A nanobody against a LuxR-family regulatory protein

The target is a LuxR-family regulatory protein from the Terrabacteria group, or possibly one domain of it. Its site is a largely helical surface rich in basic residues and histidines.

Target sequence: MTRTGADIRALPPGADASLDRLSPREREVAALVTLGLSDREISDRLVISRRTAESHVAHILAKLGFTSRVQVAAHMTRCLEGLPKR

Starting nanobody: QVQLVESGGGLAKPGGSLRLSCVATGTIGSIDLAGWYRQAPGKDRELVAEIYSDGSIDYADSVKGRFTISRDDAKNAVYLQMSDLKSEDTAVYYCNIIVENRNSPGRRFNQYWGQGTRVTVSS

Predicted starting complex, target first:
Amino acid sequence: MTRTGADIRALPPGADASLDRLSPREREVAALVTLGLSDREISDRLVISRRTAESHVAHILAKLGFTSRVQVAAHMTRCLEGLPKR
Amino acid sequence: QVQLVESGGGLAKPGGSLRLSCVATGTIGSIDLAGWYRQAPGKDRELVAEIYSDGSIDYADSVKGRFTISRDDAKNAVYLQMSDLKSEDTAVYYCNIIVENRNSPGRRFNQYWGQGTRVTVSS
């Protein structure tokens, strides 16, 4: 829905196949994880329950094959920094 | 050990309809997220639609208004009603579920995939 300057909307189509497996809401949550927000901070930012924020993070971990938020942040940072020329 | 059994694929003409079904069997926790993905020849698997345990739904832009996802938790089933089919919808469709494993410390989730069901839309 809402895009920010740091969101993943700038990635070209097919730039990283793993992002095609995430829903728009999951990509938004992944971006907030990359910014270092806690589940509580994510829940406050998106106006959702903490339990729902936790579920989004868990779904992202499962879909990307990761076990930690640090792995998500590192992966997302690489996707954003790896954009072709711009 | 969860097994996903997909059905409902096949051949359709443009403008036609198909209904995909996916039933999860075996020892399963509660389905937290269920969805359908598709993979066209030469392309990566992409999200088509998914439905959360709270009933919220996400669709890929290319299928909005034409496809409807639903779930039946009593049957551990997920459905995709496809209408107004187009040649671009030709792909292998995969069911995906994410299950919360309540036996684990903390909130742990397991992901399962079906074997795929082929949908071909040709004029």

Numbering is sequential along each chain and follows no antibody scheme. The nanobody's framework and CDR2 meet the target around Asp20 to Glu26, while all three CDRs reach the helix running from Arg51 to Lys63. Every structure and effect on binding described here comes from computation rather than experiment. Each mutant is made from, and compared with, the template, the best design so far. Mutated residues always belong to the nanobody.

The first mutant has glutamine in place of Leu33, tyrosine in place of Glu50 and tryptophan in place of Ile98. Leu33 and Ile98 rest against target His59, and Glu50 bonds to target Ser23 and Lys63. Predicted binding is greatly reduced. No reliable pose emerges, perhaps because two large rings crowd the interface.

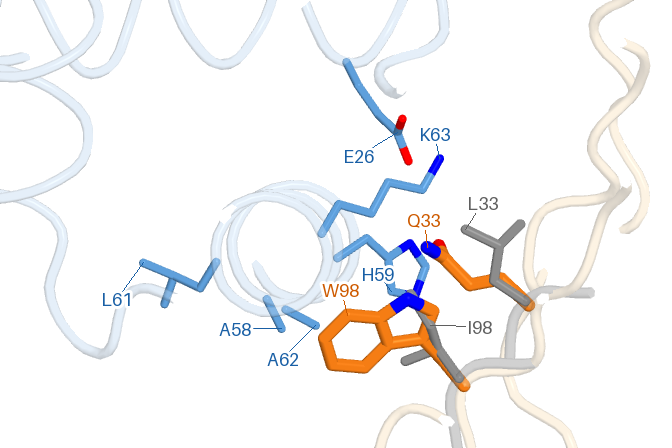
Tryptophan in place of Ile98 and glutamine in place of Leu33, overlaid on the template pose, with old side chains gray, new ones orange and target residues, including His59 and Lys63, blue. Dashes in these pictures mark polar contacts in a single prediction; the text follows the consensus of the predictions, so the two can differ.

Leucine in place of Tyr52 removes a CDR2 ring that lies against target His56 and His59 and hydrogen-bonds to Glu26. The mutation is predicted to impair binding. The complex becomes uncertain, suggesting that this template relies on the ring or its hydroxyl.

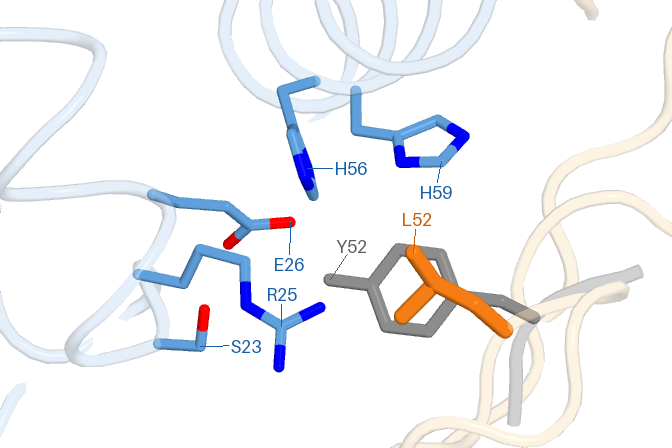
Leucine in place of Tyr52, near target Glu26, His56 and His59.

Phenylalanine in place of Ile98 alters a CDR3 contact with target His59 and Lys63. This mutant comes out ahead in the prediction and becomes the template. The ring keeps both partners and adds target Ala62, probably filling the space more completely. Nearby, nanobody Tyr52 gains a hydrogen bond to target His56, and nanobody Phe109 reaches target Ser55.

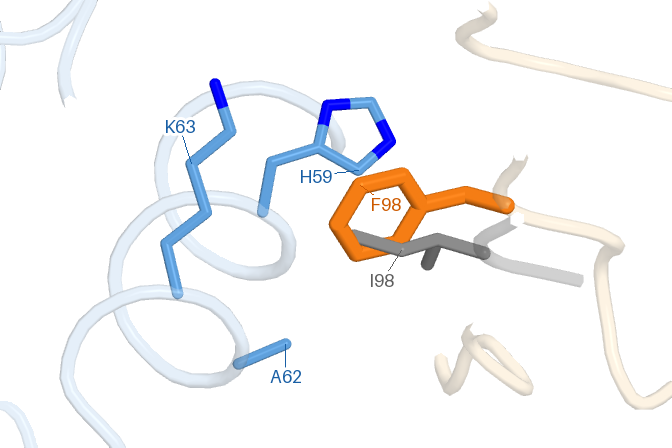
Phenylalanine in place of Ile98, beside target His59, Ala62 and Lys63.

Phenylalanine in place of Glu50 removes a CDR2 carboxylate that hydrogen-bonds to target Ser23 and pairs with Lys63, though close to the like-charged Glu26. Predicted binding is reduced. No dependable pose is found; the polar bonds apparently outweigh any repulsion.

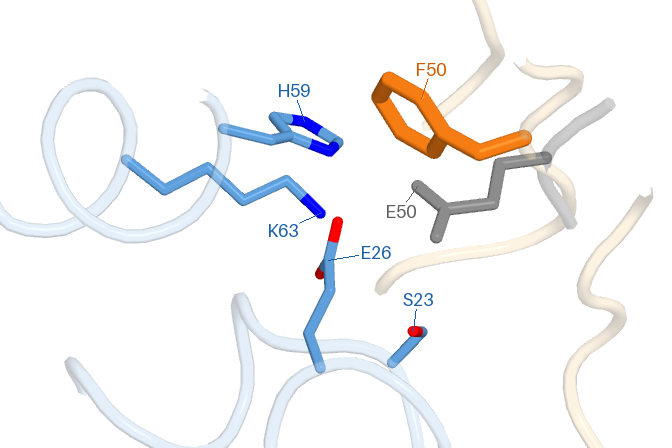
Phenylalanine in place of Glu50, near target Ser23, Glu26 and Lys63.

Leucine in place of Tyr52 now accompanies aspartate in place of Ser53. The tyrosine touches target His56 and His59, while the serine has no steady partner. The pair is predicted to improve binding and is carried forward. Leu52 retains contact with His56, and Asp53 just grazes target Arg51. Charge attraction may help, but the sparse contacts do not explain why leucine fares differently here, and the template has also acquired Phe98.

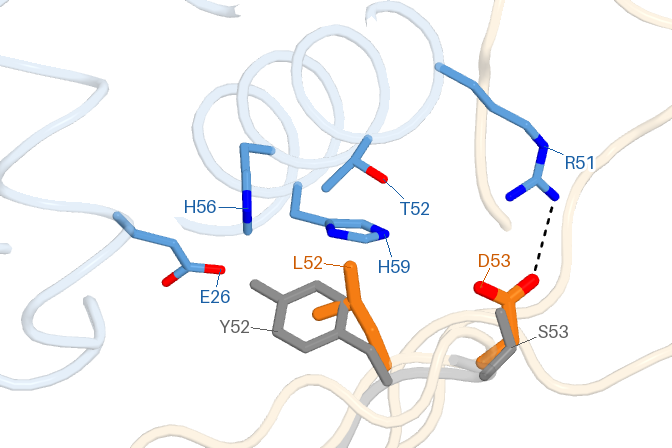
Leucine in place of Tyr52 and aspartate in place of Ser53, near target Arg51, His56 and His59.

Another mutant has lysine in place of Leu52, serine in place of Asp53 and methionine in place of Phe98. On the target, the leucine meets His56, the aspartate brushes Arg51 and the ring covers Ala62 and Lys63. Predicted binding is essentially unchanged, and the template stays. Lys52 hydrogen-bonds to His56, but Met98 keeps only Ala62, and nanobody Tyr37 and Glu50 lose hydrogen bonds. Gains and losses plausibly cancel.

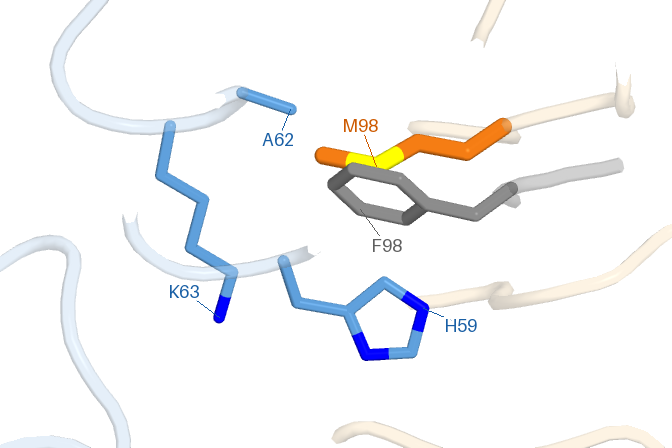
Methionine in place of Phe98, near target His59, Ala62 and Lys63.

Arginine in place of Asp58 comes with asparagine in place of Arg107 and arginine in place of Phe109. The original residues meet, respectively, target Ser23 through Arg25, Ser55, and Ala58 with His59. The mutant falls far behind in the prediction. It has no convincing pose, possibly because the new arginines face a basic surface and an aromatic contact is gone.

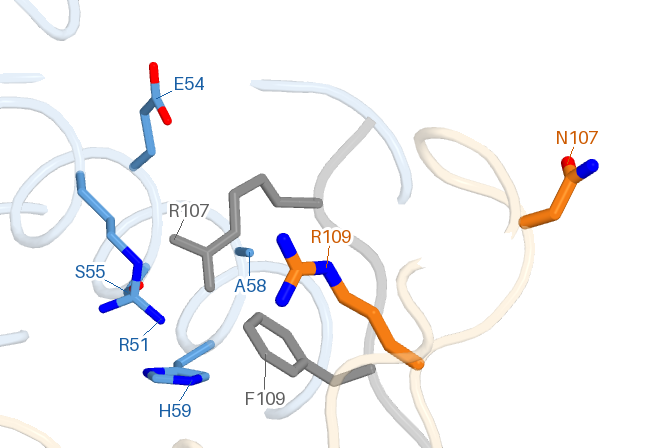
Arginine in place of Phe109 and asparagine in place of Arg107, overlaid on the template pose near target Ser55, Ala58 and His59.

Serine in place of Asp32 and methionine in place of Ala34, both in CDR1, join glutamate in place of Arg107. Asp32 hydrogen-bonds to target His59, Ala34 has no steady contact, and Arg107 bonds to target Ser55 near the like-charged Arg51. Predicted binding is improved, and all three mutations enter the template. Ser32 preserves the His59 bond, while Met34 and Glu107 make no lasting contact. Relief of repulsion is one possible reason, but no mutation can be credited individually.

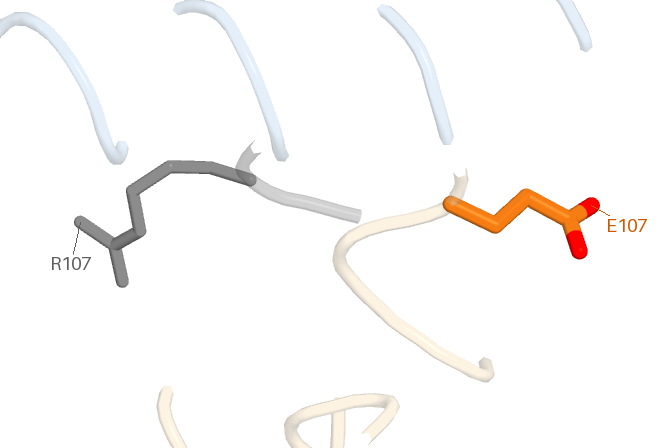
Glutamate in place of Arg107, with the earlier nanobody overlaid on the new pose and no target residue close enough to draw.

Alanine in place of Leu33 and asparagine in place of Phe98 change two residues lying against target His59, the ring also covering Ala62 and Lys63. Together they are predicted to impair binding severely. The pose is undefined, consistent with the loss of a central hydrophobic patch.

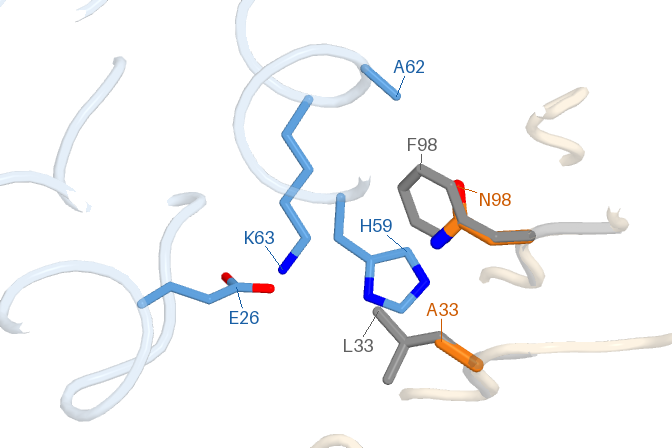
Asparagine in place of Phe98 and alanine in place of Leu33, overlaid on the template pose near target His59, Ala62 and Lys63.

The next mutant carries arginine in place of Ser30, histidine in place of Asp58 and phenylalanine in place of Gly106. Only Asp58 has steady contacts, including hydrogen bonds to target Ser23 and the Arg25 backbone. The result is far inferior by the score. No reliable complex is obtained; losing the aspartate is a plausible cause, though the other mutations may contribute.

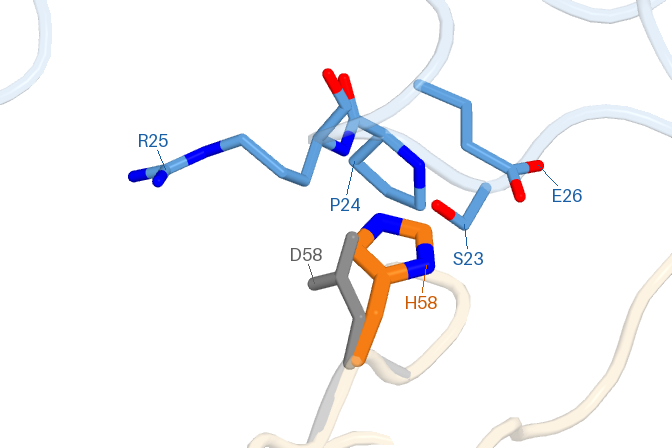
Histidine in place of Asp58, overlaid on the template pose near target Ser23, Pro24 and Arg25.

Serine in place of Gly29, alanine in place of Pro105 and arginine in place of Glu107 change three loop residues without steady target contacts. This mutant is superior by the score and becomes the template. Arg107 forms a salt bridge with target Glu54 and hydrogen-bonds to Ser55 and the Arg51 backbone, although nanobody Asp58 loses its hydrogen bonds. Ser29 and Ala105 remain without partners. Since arginine was absent from the previous improved mutant, its value probably depends on the surrounding loops.

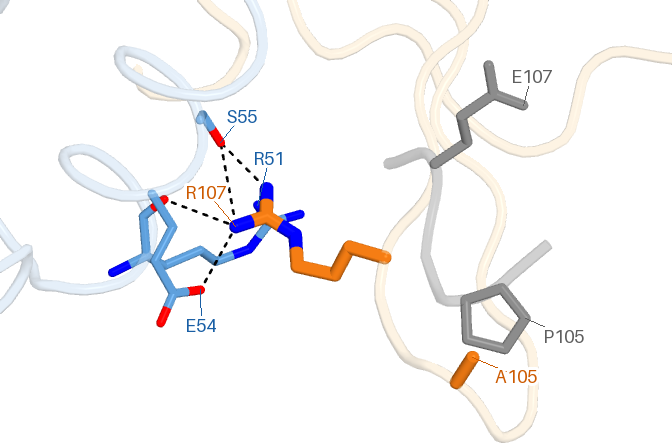
Arginine in place of Glu107 and alanine in place of Pro105, near target Arg51, Glu54 and Ser55, with the earlier nanobody overlaid on the new pose.

Histidine in place of Ser32 and arginine in place of Phe98 alter a hydrogen bond to target His59 and the ring packed beside it. Predicted binding is sharply reduced. The nanobody shifts, setting His32 against target Ala58 and Arg98 against target Ala62 and Gly65, close to Arg21. A positive charge seems ill suited to this basic neighborhood.

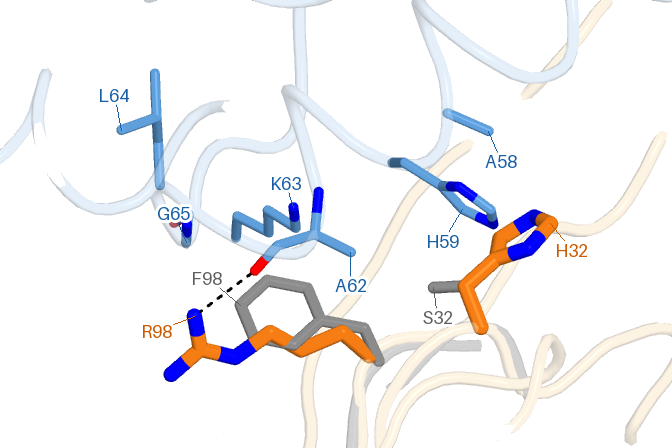
Arginine in place of Phe98 and histidine in place of Ser32, near target Ala58, Ala62 and Gly65, with the template overlaid on the new pose.

Isoleucine in place of Leu52 is combined with histidine in place of Arg107 and lysine in place of Gln111. On the target, the leucine touches His56, the arginine engages Arg51, Glu54 and Ser55, and the glutamine skims Ala62 and Lys63. The mutant comes out far behind in the prediction. Its placement is uncertain; histidine may be too short to reach Glu54, and lysine may repel Lys63.

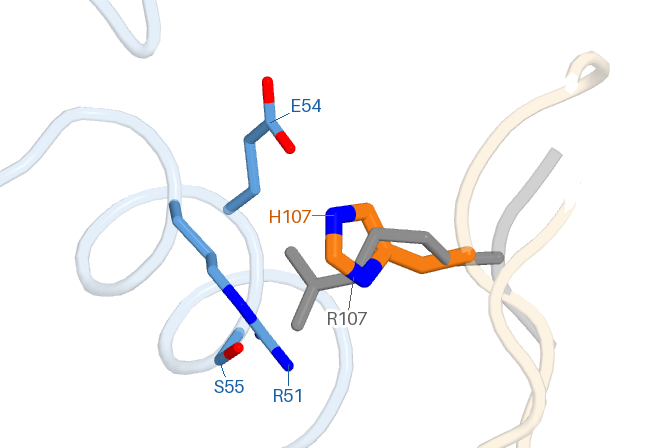
Histidine in place of Arg107, overlaid on the template pose near target Arg51, Glu54 and Ser55.

Isoleucine in place of Asp58 changes only the CDR2 residue lying along target Ser23, Pro24 and Arg25. It is predicted to impair binding greatly. The nanobody adopts another pose, with Ile58 scarcely reaching target Phe66 and Gln71. A small acidic side chain here appears to help orient the complex.

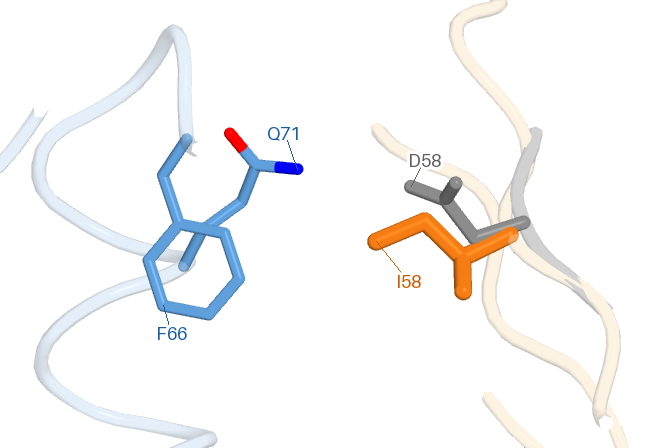
Isoleucine in place of Asp58, near target Phe66 and Gln71, with the template overlaid on the new pose.

A further mutant has isoleucine in place of Leu52, tyrosine in place of Arg102 and valine in place of Phe109. Leu52 meets target His56, Arg102 has no steady partner, and Phe109 covers target Ala58 and His59. By the score it is markedly inferior. Ile52 makes only glancing contacts, Tyr102 makes no steady ones, Val109 keeps just His59, and nanobody Arg107 loses its salt bridge. The β-branched side chains probably fit the helix less closely.

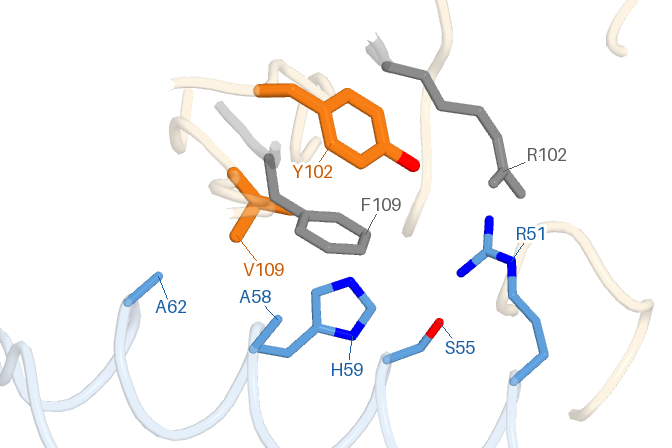
Valine in place of Phe109 and tyrosine in place of Arg102, with target Ser55, Ala58 and His59.

Aspartate in place of Glu50 comes with valine in place of Tyr59 and serine in place of Phe109. Glu50 bonds to target Ser23 and Lys63, Tyr59 brushes target Pro24, and Phe109 rests on target Ala58 and His59. Predicted binding is much reduced. No trustworthy pose results, perhaps because the shorter side chains cannot reach their partners.

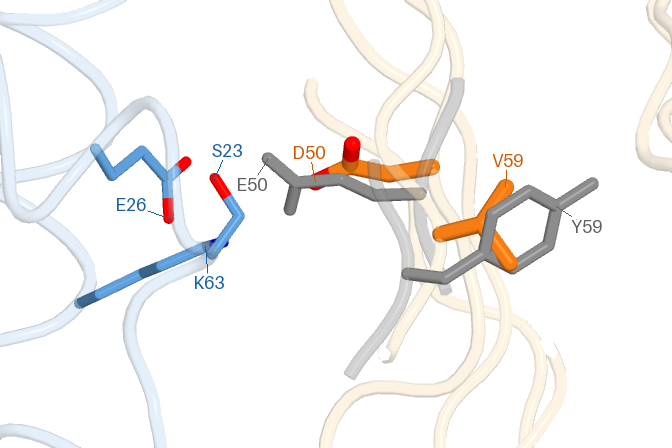
Aspartate in place of Glu50 and valine in place of Tyr59, near target Ser23, Glu26 and Lys63.

The best design overall is the template carrying Ser29, Ser32, Met34, Leu52, Asp53, Phe98 and Ala105, with Arg107 restored. Its interface is modelled with confidence, and its predicted binding is greatly improved over the start.

Final sequence: QVQLVESGGGLAKPGGSLRLSCVATGTISSISLMGWYRQAPGKDRELVAEILDDGSIDYADSVKGRFTISRDDAKNAVYLQMSDLKSEDTAVYYCNIFVENRNSAGRRFNQYWGQGTRVTVSS

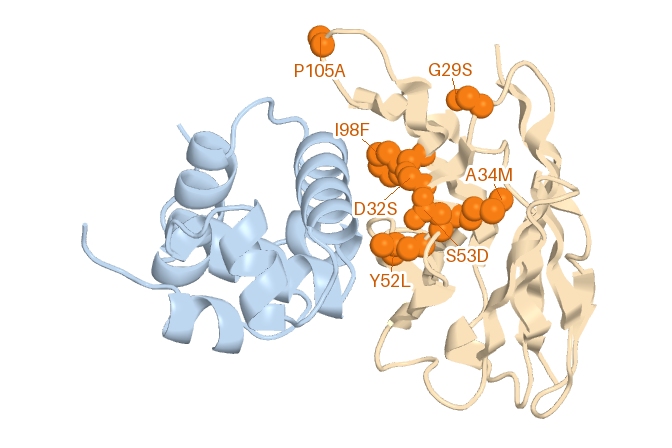
The whole final complex, with the target pale blue, the nanobody pale orange and side chains that differ from the start as orange spheres.

Against this target, the predictions favor a hydrophobic center: nanobody Leu33, Phe98 and Phe109 around target His59, with Leu52 against target His56 and a small hydrogen-bonding residue at nanobody position 32. They favor acidic residues around it, with Glu50 paired to target Lys63, Asp53 and Glu100 paired to target Arg51, and Asp58 along target Ser23 to Arg25. In a suitable loop, Arg107 reaches target Glu54 and Ser55, while the untested framework residues Tyr37 and Leu47 hold target Arg21 and Asp20. The predictions disfavor hydrophobic replacements for Glu50 or Asp58 and, on the evidence of combined mutations only, strongly polar residues at nanobody position 98, small or charged ones at 109, and isoleucine at 52.